# Tuning a minibinder against a DUF1488 domain-containing protein

The target is a DUF1488 domain-containing protein.

Target sequence: MPLTSGRFIGHEQDRGIIQFSMHDGAKEIPCAISTSAMDDLERGPQTRPEHREAQFTRLRDRIETRAASKYSACEFEGTPPGIVLRSIDFRG

Starting binder: ESEKAELFRLLKAGDIREARRVFFRIMEKLGYTESEAQDVWDTASPEDEEGERSIAKVLERLIAQ

Folding the sequences together gives this model.
Amino acid sequence: MPLTSGRFIGHEQDRGIIQFSMHDGAKEIPCAISTSAMDDLERGPQTRPEHREAQFTRLRDRIETRAASKYSACEFEGTPPGIVLRSIDFRG
Amino acid sequence: ESEKAELFRLLKAGDIREARRVFFRIMEKLGYTESEAQDVWDTASPEDEEGERSIAKVLERLIAQ
């Protein structure tokens, strides 16, 4: 069953990640994408922290599609287990 | 590969500076850019055991590809 959209959670500046959620039915799946990955996807300069939520929203379809593919492949990281997306996850 | 074993030895010994150099060398040999390697390094936070496990999982997946 594919993941469905969740919500933007926040920006963890210390690690350079954006946290968001997705759902597998009733189960909430913790997800993250690196800010570097988002900047690379837009091929732009480093985005200001206050613009990161808007950036996520612009890229949402691509981000969520890739998160779902990693979830299906059981590529989990962290405690609790979740999906972490990085620039390497968006190579052709 | 012996480089992967050396990386984890250095991480467990707390020699983060040398571990980083070895990690970047491994990523380069796998065909990744410096910026891609930096992205993994920063987001995994290899200073602790959870970060070490994340690095291991990422490398295993990249090598298997």

Every structure and every change in binding described here is a computed prediction, not a measurement.

## Step 1: T43Q/S54Y/R61K

In the starting binder, T43 on helix 3 hydrogen-bonds to target R86, rests against target I17 and uses its backbone to bond with target R15. On helix 4, S54 grazes target E77. Binder R61 lies against target E75 and near K70, bonds to the backbone of F76 and forms a salt bridge with E77.

If you make T43Q/S54Y/R61K, predicted binding drops sharply. The variant has no reliable placement on the target, so its contacts cannot be read and no single swap can be blamed. The starting design remains the running best.

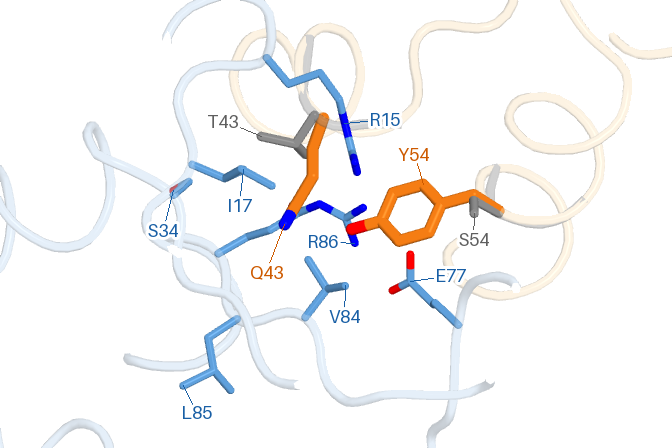
T43Q and S54Y are overlaid on the earlier pose near target R15, I17, E77 and R86, with old side chains gray, new ones orange and target residues blue. Each close-up shows one of several predicted models, with close polar atoms joined by dashes; the text follows the consensus of the predictions, so the two can differ.

## Step 2: L62Y

Binder L62, on helix 4, makes a hydrophobic contact with target I88. In summary, L62Y is a predicted setback.

The tyrosine still meets I88, leans on target R86 and hydrogen-bonds to both R86 and D89. Elsewhere, binder E36 leaves target I88, E50 loses its bond to the backbone of target T79, and R61 loses its salt bridge. Fitting the larger ring probably disturbs the interface more than its new bonds repay.

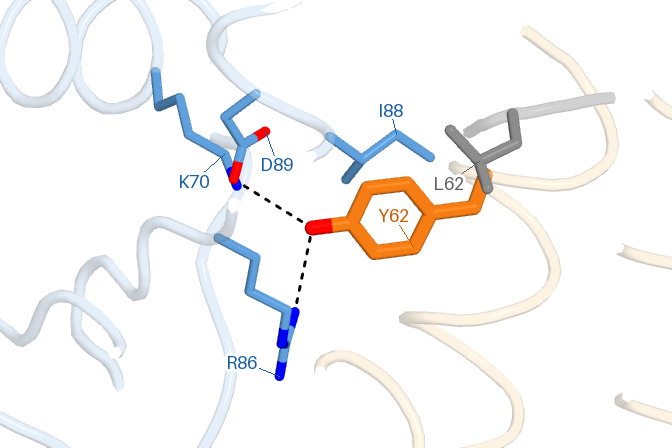
L62Y is shown with target R86, I88 and D89.

## Step 3: K57I/V58K/R61I

These swaps all fall on helix 4. Binder K57 brushes target F76, V58 lightly meets target E77, R86 and I88, and R61 engages the target loop from E75 to E77.

In the prediction, K57I/V58K/R61I renders the binder far less sticky toward the target. No dependable bound structure emerges. Isoleucine cannot make R61's polar bonds, and a lysine at 58 may repel target R86, but these effects cannot be separated here.

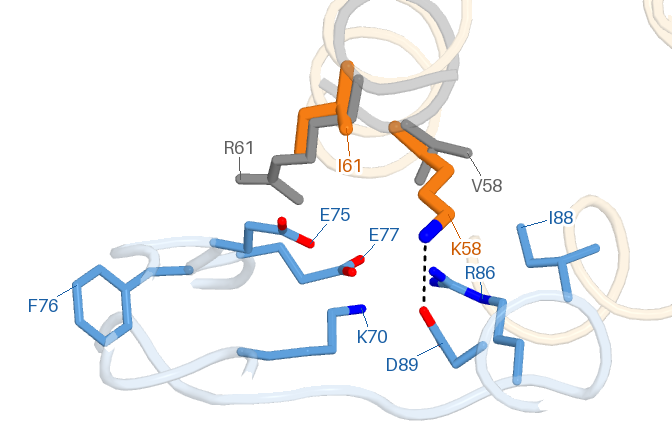
V58K and R61I are shown with target E75, F76, E77, R86 and I88.

## Step 4: V58M

Here binder V58, with its light touch on target E77, R86 and I88, changes alone. If the binder undergoes V58M, the complex is expected to form less readily.

Methionine only skims R86 and I88, and binder R61 loses its salt bridge. The longer, more flexible chain seems to buy no extra packing, though the contacts do not settle why it does worse.

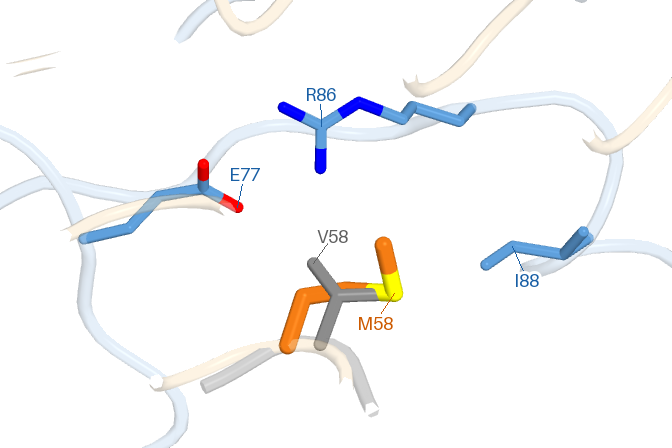
V58M is shown with target E77, R86 and I88.

## Step 5: D39T

Binder D39, on helix 3, sits against target S36 and hydrogen-bonds to target S34 and to both the side chain and backbone of S87. With D39T, the binder is predicted to hold the target less tightly.

It also docks differently, leaving T39 in faint contact with target K27, I29 and F76. A carboxylate can accept several hydrogen bonds at once, and threonine's hydroxyl probably cannot sustain that network.

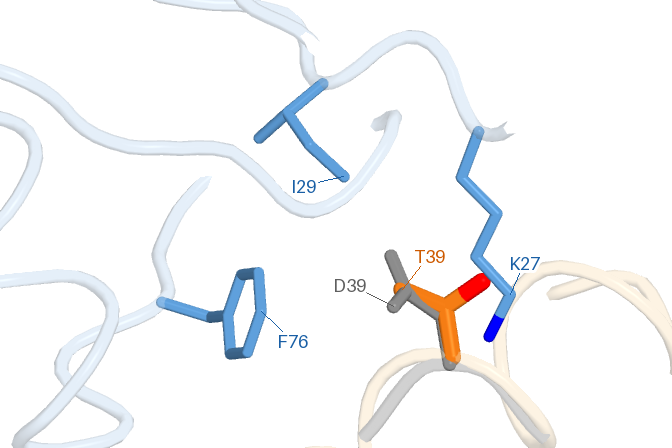
D39T is shown near target K27, I29 and F76, with the old binder overlaid on the variant's pose.

## Step 6: D39Q

The same aspartate, bonded to target S34 and S87, now becomes glutamine. What D39Q does, basically, is greatly reduce predicted binding.

The binder finds no convincing position on the target. Glutamine can form hydrogen bonds, but it is longer and uncharged. Together with D39T, this suggests that the site needs aspartate's particular reach and charge, and that polarity alone is not enough.

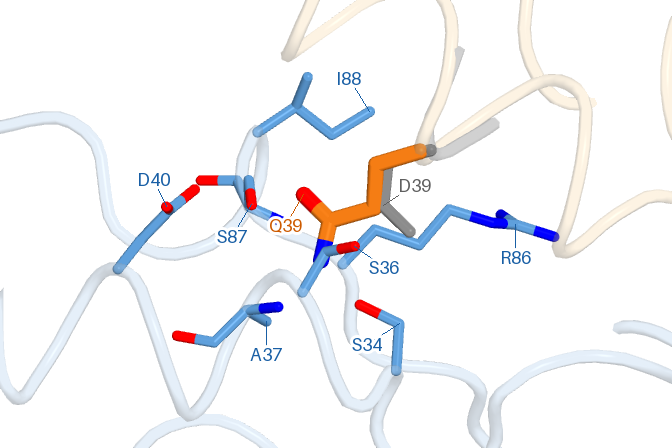
D39Q is overlaid on the earlier pose beside target S34, S36, R86 and S87.

## Step 7: Y32E/E36H/T43Q

Binder Y32, in a loop, and E36, on helix 3, both rest on target I88 and R91, and E36 forms a salt bridge with R91. T43 contacts target R15, I17 and R86.

If you make Y32E/E36H/T43Q, modelled binding falls steeply, and the geometry of the complex becomes uncertain. Losing both an aromatic surface and a charge pair is a plausible cause. T43Q also appears in step 1, but in neither step is it alone.

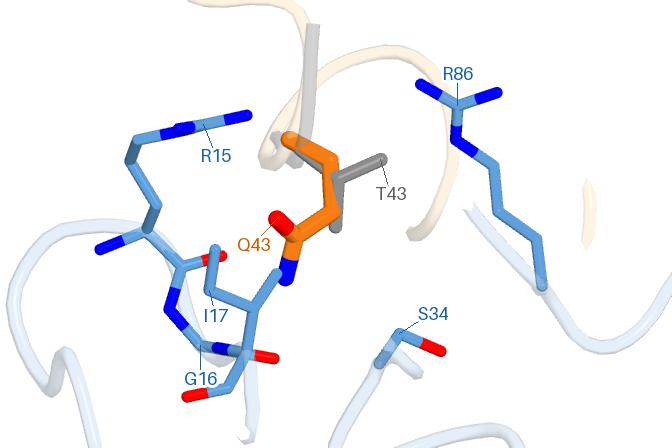
T43Q is overlaid on the earlier pose beside target R15, I17 and R86.

## Step 8: D42W/T43E/E50H

Binder D42, on helix 3, only just reaches target R15, while T43 bonds to target R15 and R86. On helix 4, E50 lies against target G78 and bonds to the backbone of T79.

D42W/T43E/E50H amounts to a large predicted setback. There is no trustworthy complex to inspect. Disrupted hydrogen bonds at 43 and 50 could be responsible, as could tryptophan's bulk.

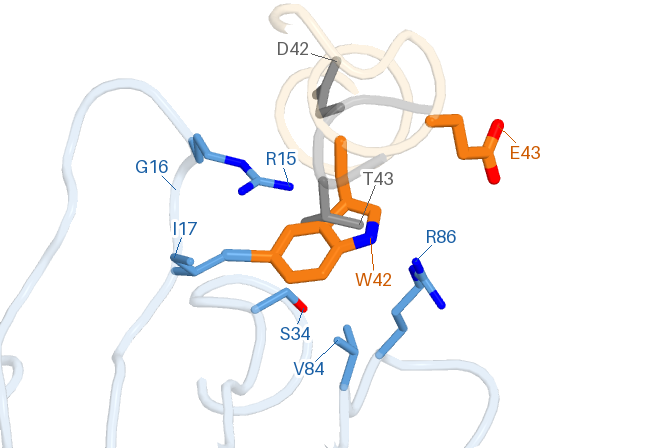
D42W and T43E are shown with target R15, I17, S34 and R86.

## Step 9: V40Q

Binder V40, on helix 3, is tucked against target R86. In the calculation, V40Q makes the binder much less sticky toward the target.

No clear binding mode remains. Arginine has a hydrocarbon stem beneath its charged tip, which a compact nonpolar neighbour can cover. Glutamine is probably too long or too polar for that job.

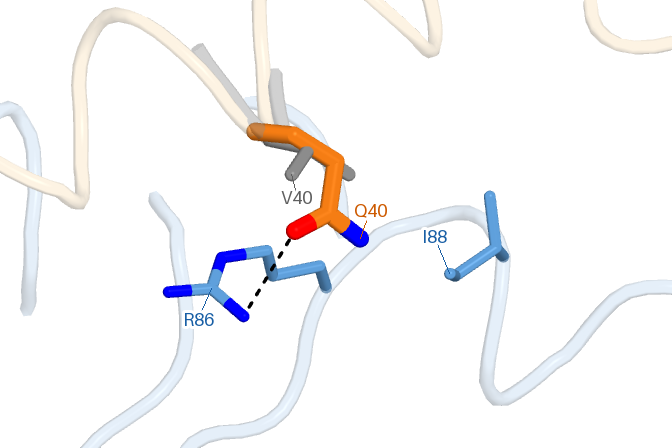
V40Q is shown with target R86 and I88.

## Step 10: D42R

This swap reverses the charge of binder D42, which has only a glancing contact with target R15. If the binder undergoes D42R, the complex is predicted to form more readily, and this variant becomes the running best.

R42 hydrogen-bonds to the backbone of target Q13 and lies along R15, which binder S45 now contacts too. Charge alone would argue against putting arginine beside arginine, so the gain likely comes from reach and packing. Meanwhile binder R61 is no longer close to the like-charged target K70 and loses its salt bridge to E77, suggesting that this bridge is dispensable.

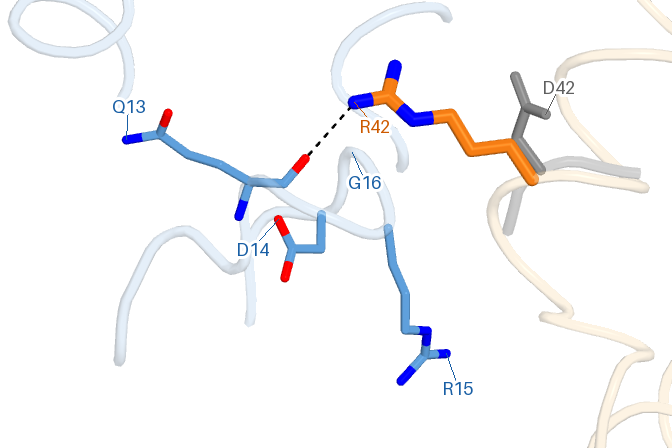
D42R is shown with target Q13, D14, R15 and G16.

## Step 11: S2P/K4L/S54D

Binder S2 and K4, on helix 1, have no lasting contact with the target. In the running best, which now carries D42R, S54 hydrogen-bonds to target E77. With S2P/K4L/S54D, the modelled binder appears to bind more tightly, and all three swaps are carried forward.

D54 bonds to the backbone of target G78 despite the nearby negative charge of E77, and binder E50 gains a further hydrogen bond to target T79. P2 and L4 stay off the interface. A better grip on this target loop is the likeliest explanation, but an indirect contribution from helix 1 cannot be excluded.

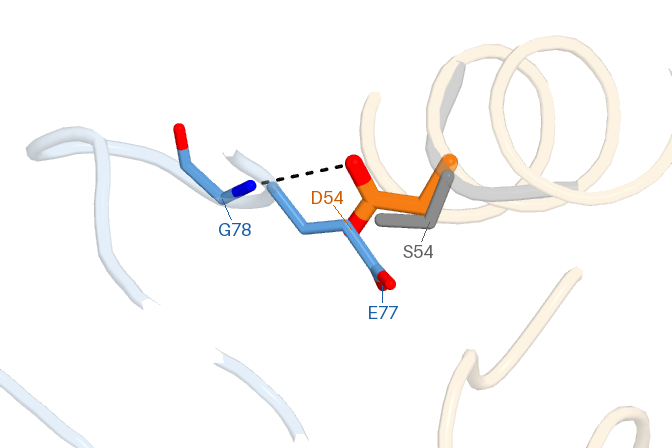
S54D is shown with target E77 and G78.

## Step 12: E36K

Binder E36 touches target I88 and pairs with the positive charge of target R91. In essence, E36K cuts predicted binding severely.

The variant cannot be placed with any certainty. Lysine would turn the attraction to R91 into repulsion, and since the swap stands alone, it is good evidence that this position matters.

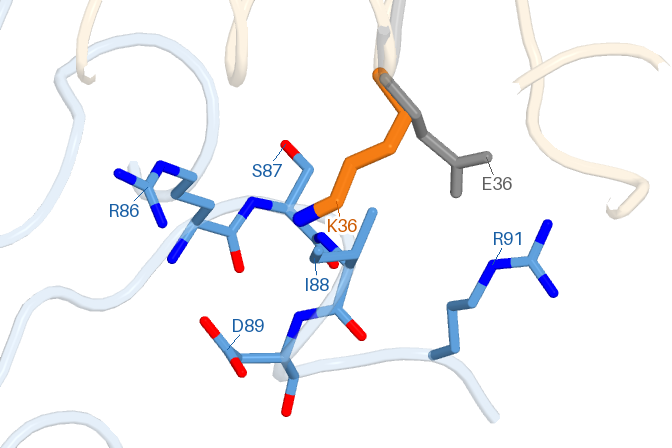
E36K is overlaid on the earlier pose beside target I88, D89 and R91.

## Step 13: S45N

Binder S45, in the loop after helix 3, rests against target R15. If you make S45N, predicted binding stays about where it is.

Asparagine keeps the same contact, so either small polar residue seems to serve. The running best retains serine.

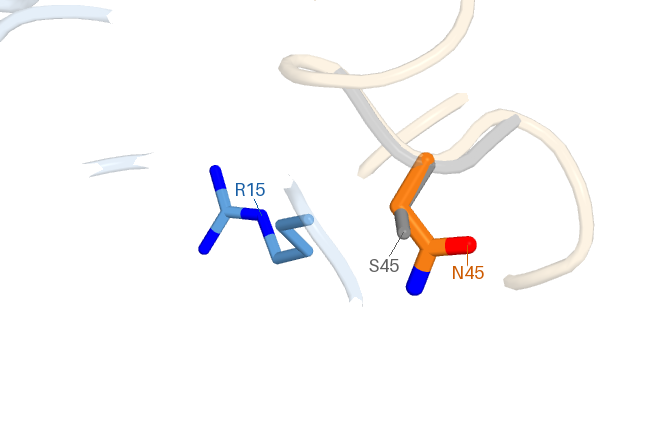
S45N is shown with target R15.

## Step 14: K57R

Binder K57, on helix 4, makes only marginal contact with target F76. K57R comes out as a neutral change in predicted binding and is not kept.

Arginine brushes target F76, E77 and G78 without engaging any firmly. Keeping the charge at the rim of the interface apparently changes little.

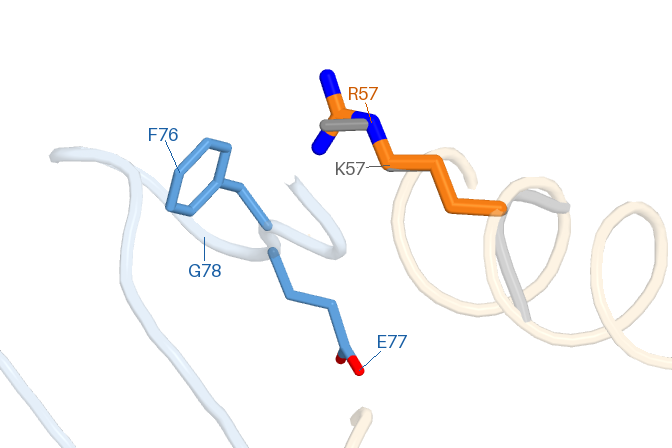
K57R is shown with target F76, E77 and G78.

## Step 15: E34D

Binder E34 is on helix 3 but has no consistent partner on the target. E34D leaves the modelled binder about as sticky as before, and the running best is unchanged.

Aspartate likewise makes no stable contact. Binder E50 loses the extra bond to target T79 gained in step 11, which hints that this bond alone contributes little.

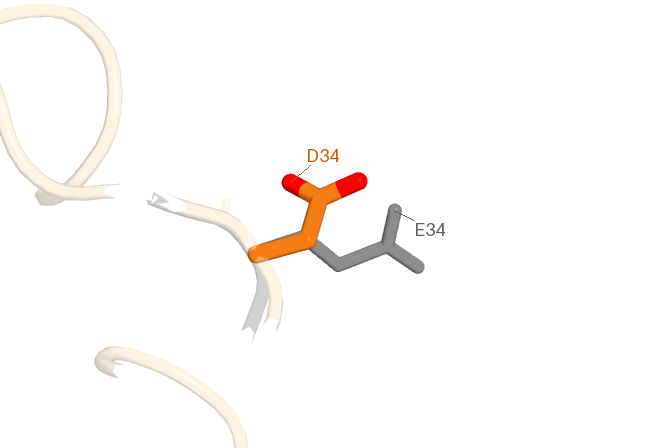
E34D is shown with no target residue close enough to draw.

## Step 16: R42M/E50I/D54N

Binder R42 bonds to the backbone of target Q13 and lies along R15, while E50 and D54 hold the target loop at G78 and T79. If the binder undergoes R42M/E50I/D54N, the complex is expected to form far less readily.

M42 still covers R15 but cannot bond to Q13, and I50 loses steady contact altogether. N54 keeps the bond to G78, and binder S45 gains one to R15. The lost polar contacts at 42 and 50 are the likely cost, in unknown proportions.

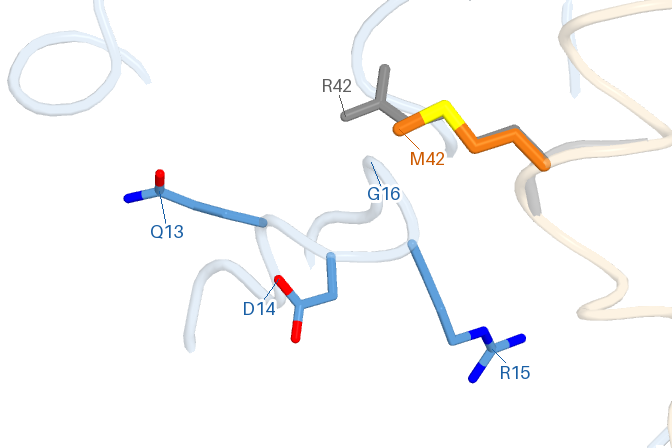
R42M is shown with target Q13, D14, R15 and G16.

## Step 17: E36Y/R42W/D54H

Binder E36 pairs with target R91, while R42 and D54 bond to the target backbone at Q13 and G78, respectively. With E36Y/R42W/D54H, the binder is predicted to bind much less tightly.

No credible docking results. Rings replace charged side chains at separate parts of the interface, so several anchors may fail together.

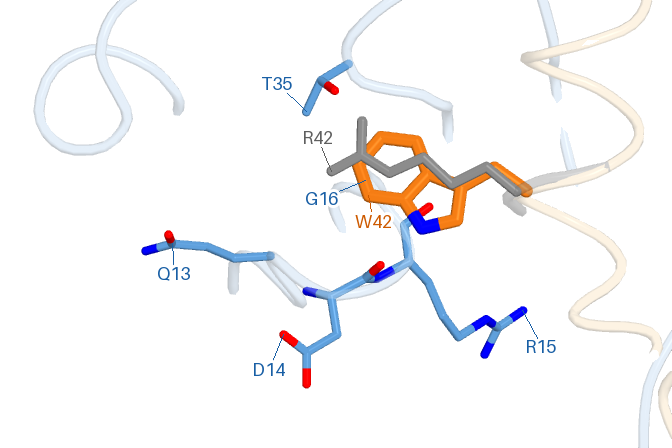
R42W is overlaid on the earlier pose beside target Q13, R15 and T35.

## Step 18: V40P/D54N/R61H

Binder V40 sits against target R86, D54 bonds to target G78, and R61 leans on target E75. What V40P/D54N/R61H does is lower computed binding by a wide margin.

The bound arrangement is too uncertain to interpret. Proline lacks the backbone NH that a helix uses for hydrogen bonding, making V40P a natural suspect, though the other swaps may contribute.

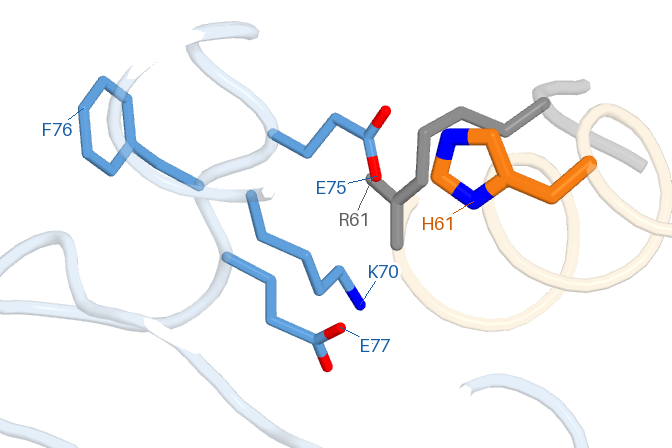
R61H is shown with target K70, E75, F76 and E77.

## Step 19: R42P

Binder R42, the partner of target Q13 and R15, now changes alone. If you make R42P, predicted binding goes down sharply.

Proline scarcely reaches R15 and makes no bond to Q13. Binder T43 loses its packing against target S34, and S45 trades packing against target R15 for a hydrogen bond. Proline probably both removes arginine's reach and distorts the end of helix 3.

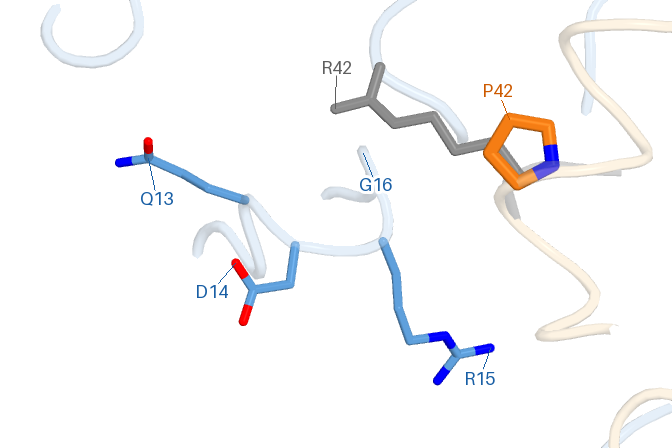
R42P is shown with target Q13, D14, R15 and G16.

## The final design and what the target wants

The overall best is the design from step 11, carrying S2P/K4L/D42R/S54D. It is predicted to bind far better than the start, with a confidently modelled interface.

Final binder: EPELAELFRLLKAGDIREARRVFFRIMEKLGYTESEAQDVWRTASPEDEEGERDIAKVLERLIAQ

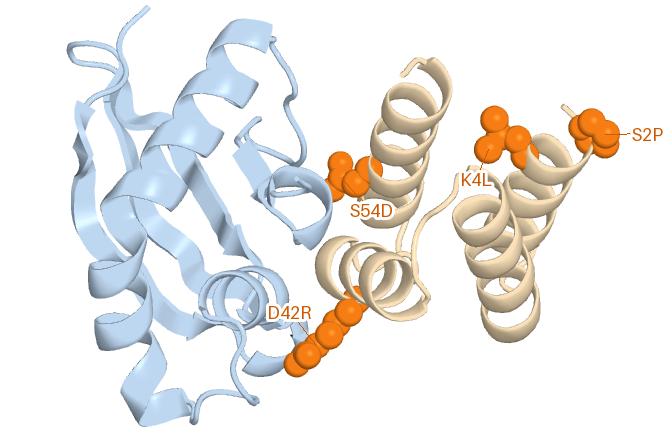
The whole final complex has the target in pale blue, the binder in pale orange and the side chains that differ from the start as orange spheres.

The predictions favor an interface built on binder helix 3, where single swaps give the clearest evidence. They favor glutamate at 36 to pair with target R91, aspartate at 39 to bond with target S34 and S87, a compact nonpolar residue at 40 against target R86, and arginine at 42 to reach the backbone of target Q13 and cover R15. Threonine at 43 is well connected to target R15, I17 and R86, although it is only ever swapped alongside other residues.

Around that core, the favored design covers target I88 with binder Y32 and L62, and the backbone of binder G31 bonds to target R91. Hydrogen-bond acceptors at 50 and 54 hold the target loop at G78 and T79, while R61 rests on target E75. The evidence for 32, 50, 54 and 61 also comes from combined swaps, so it is less firm. Binder positions 34, 45 and 57 tolerate conservative changes without gain.

The predictions argue against a positive charge at 36, neutral stand-ins for aspartate at 39, a longer polar chain at 40, proline in the contact region of helix 3, and larger side chains at 58 or 62.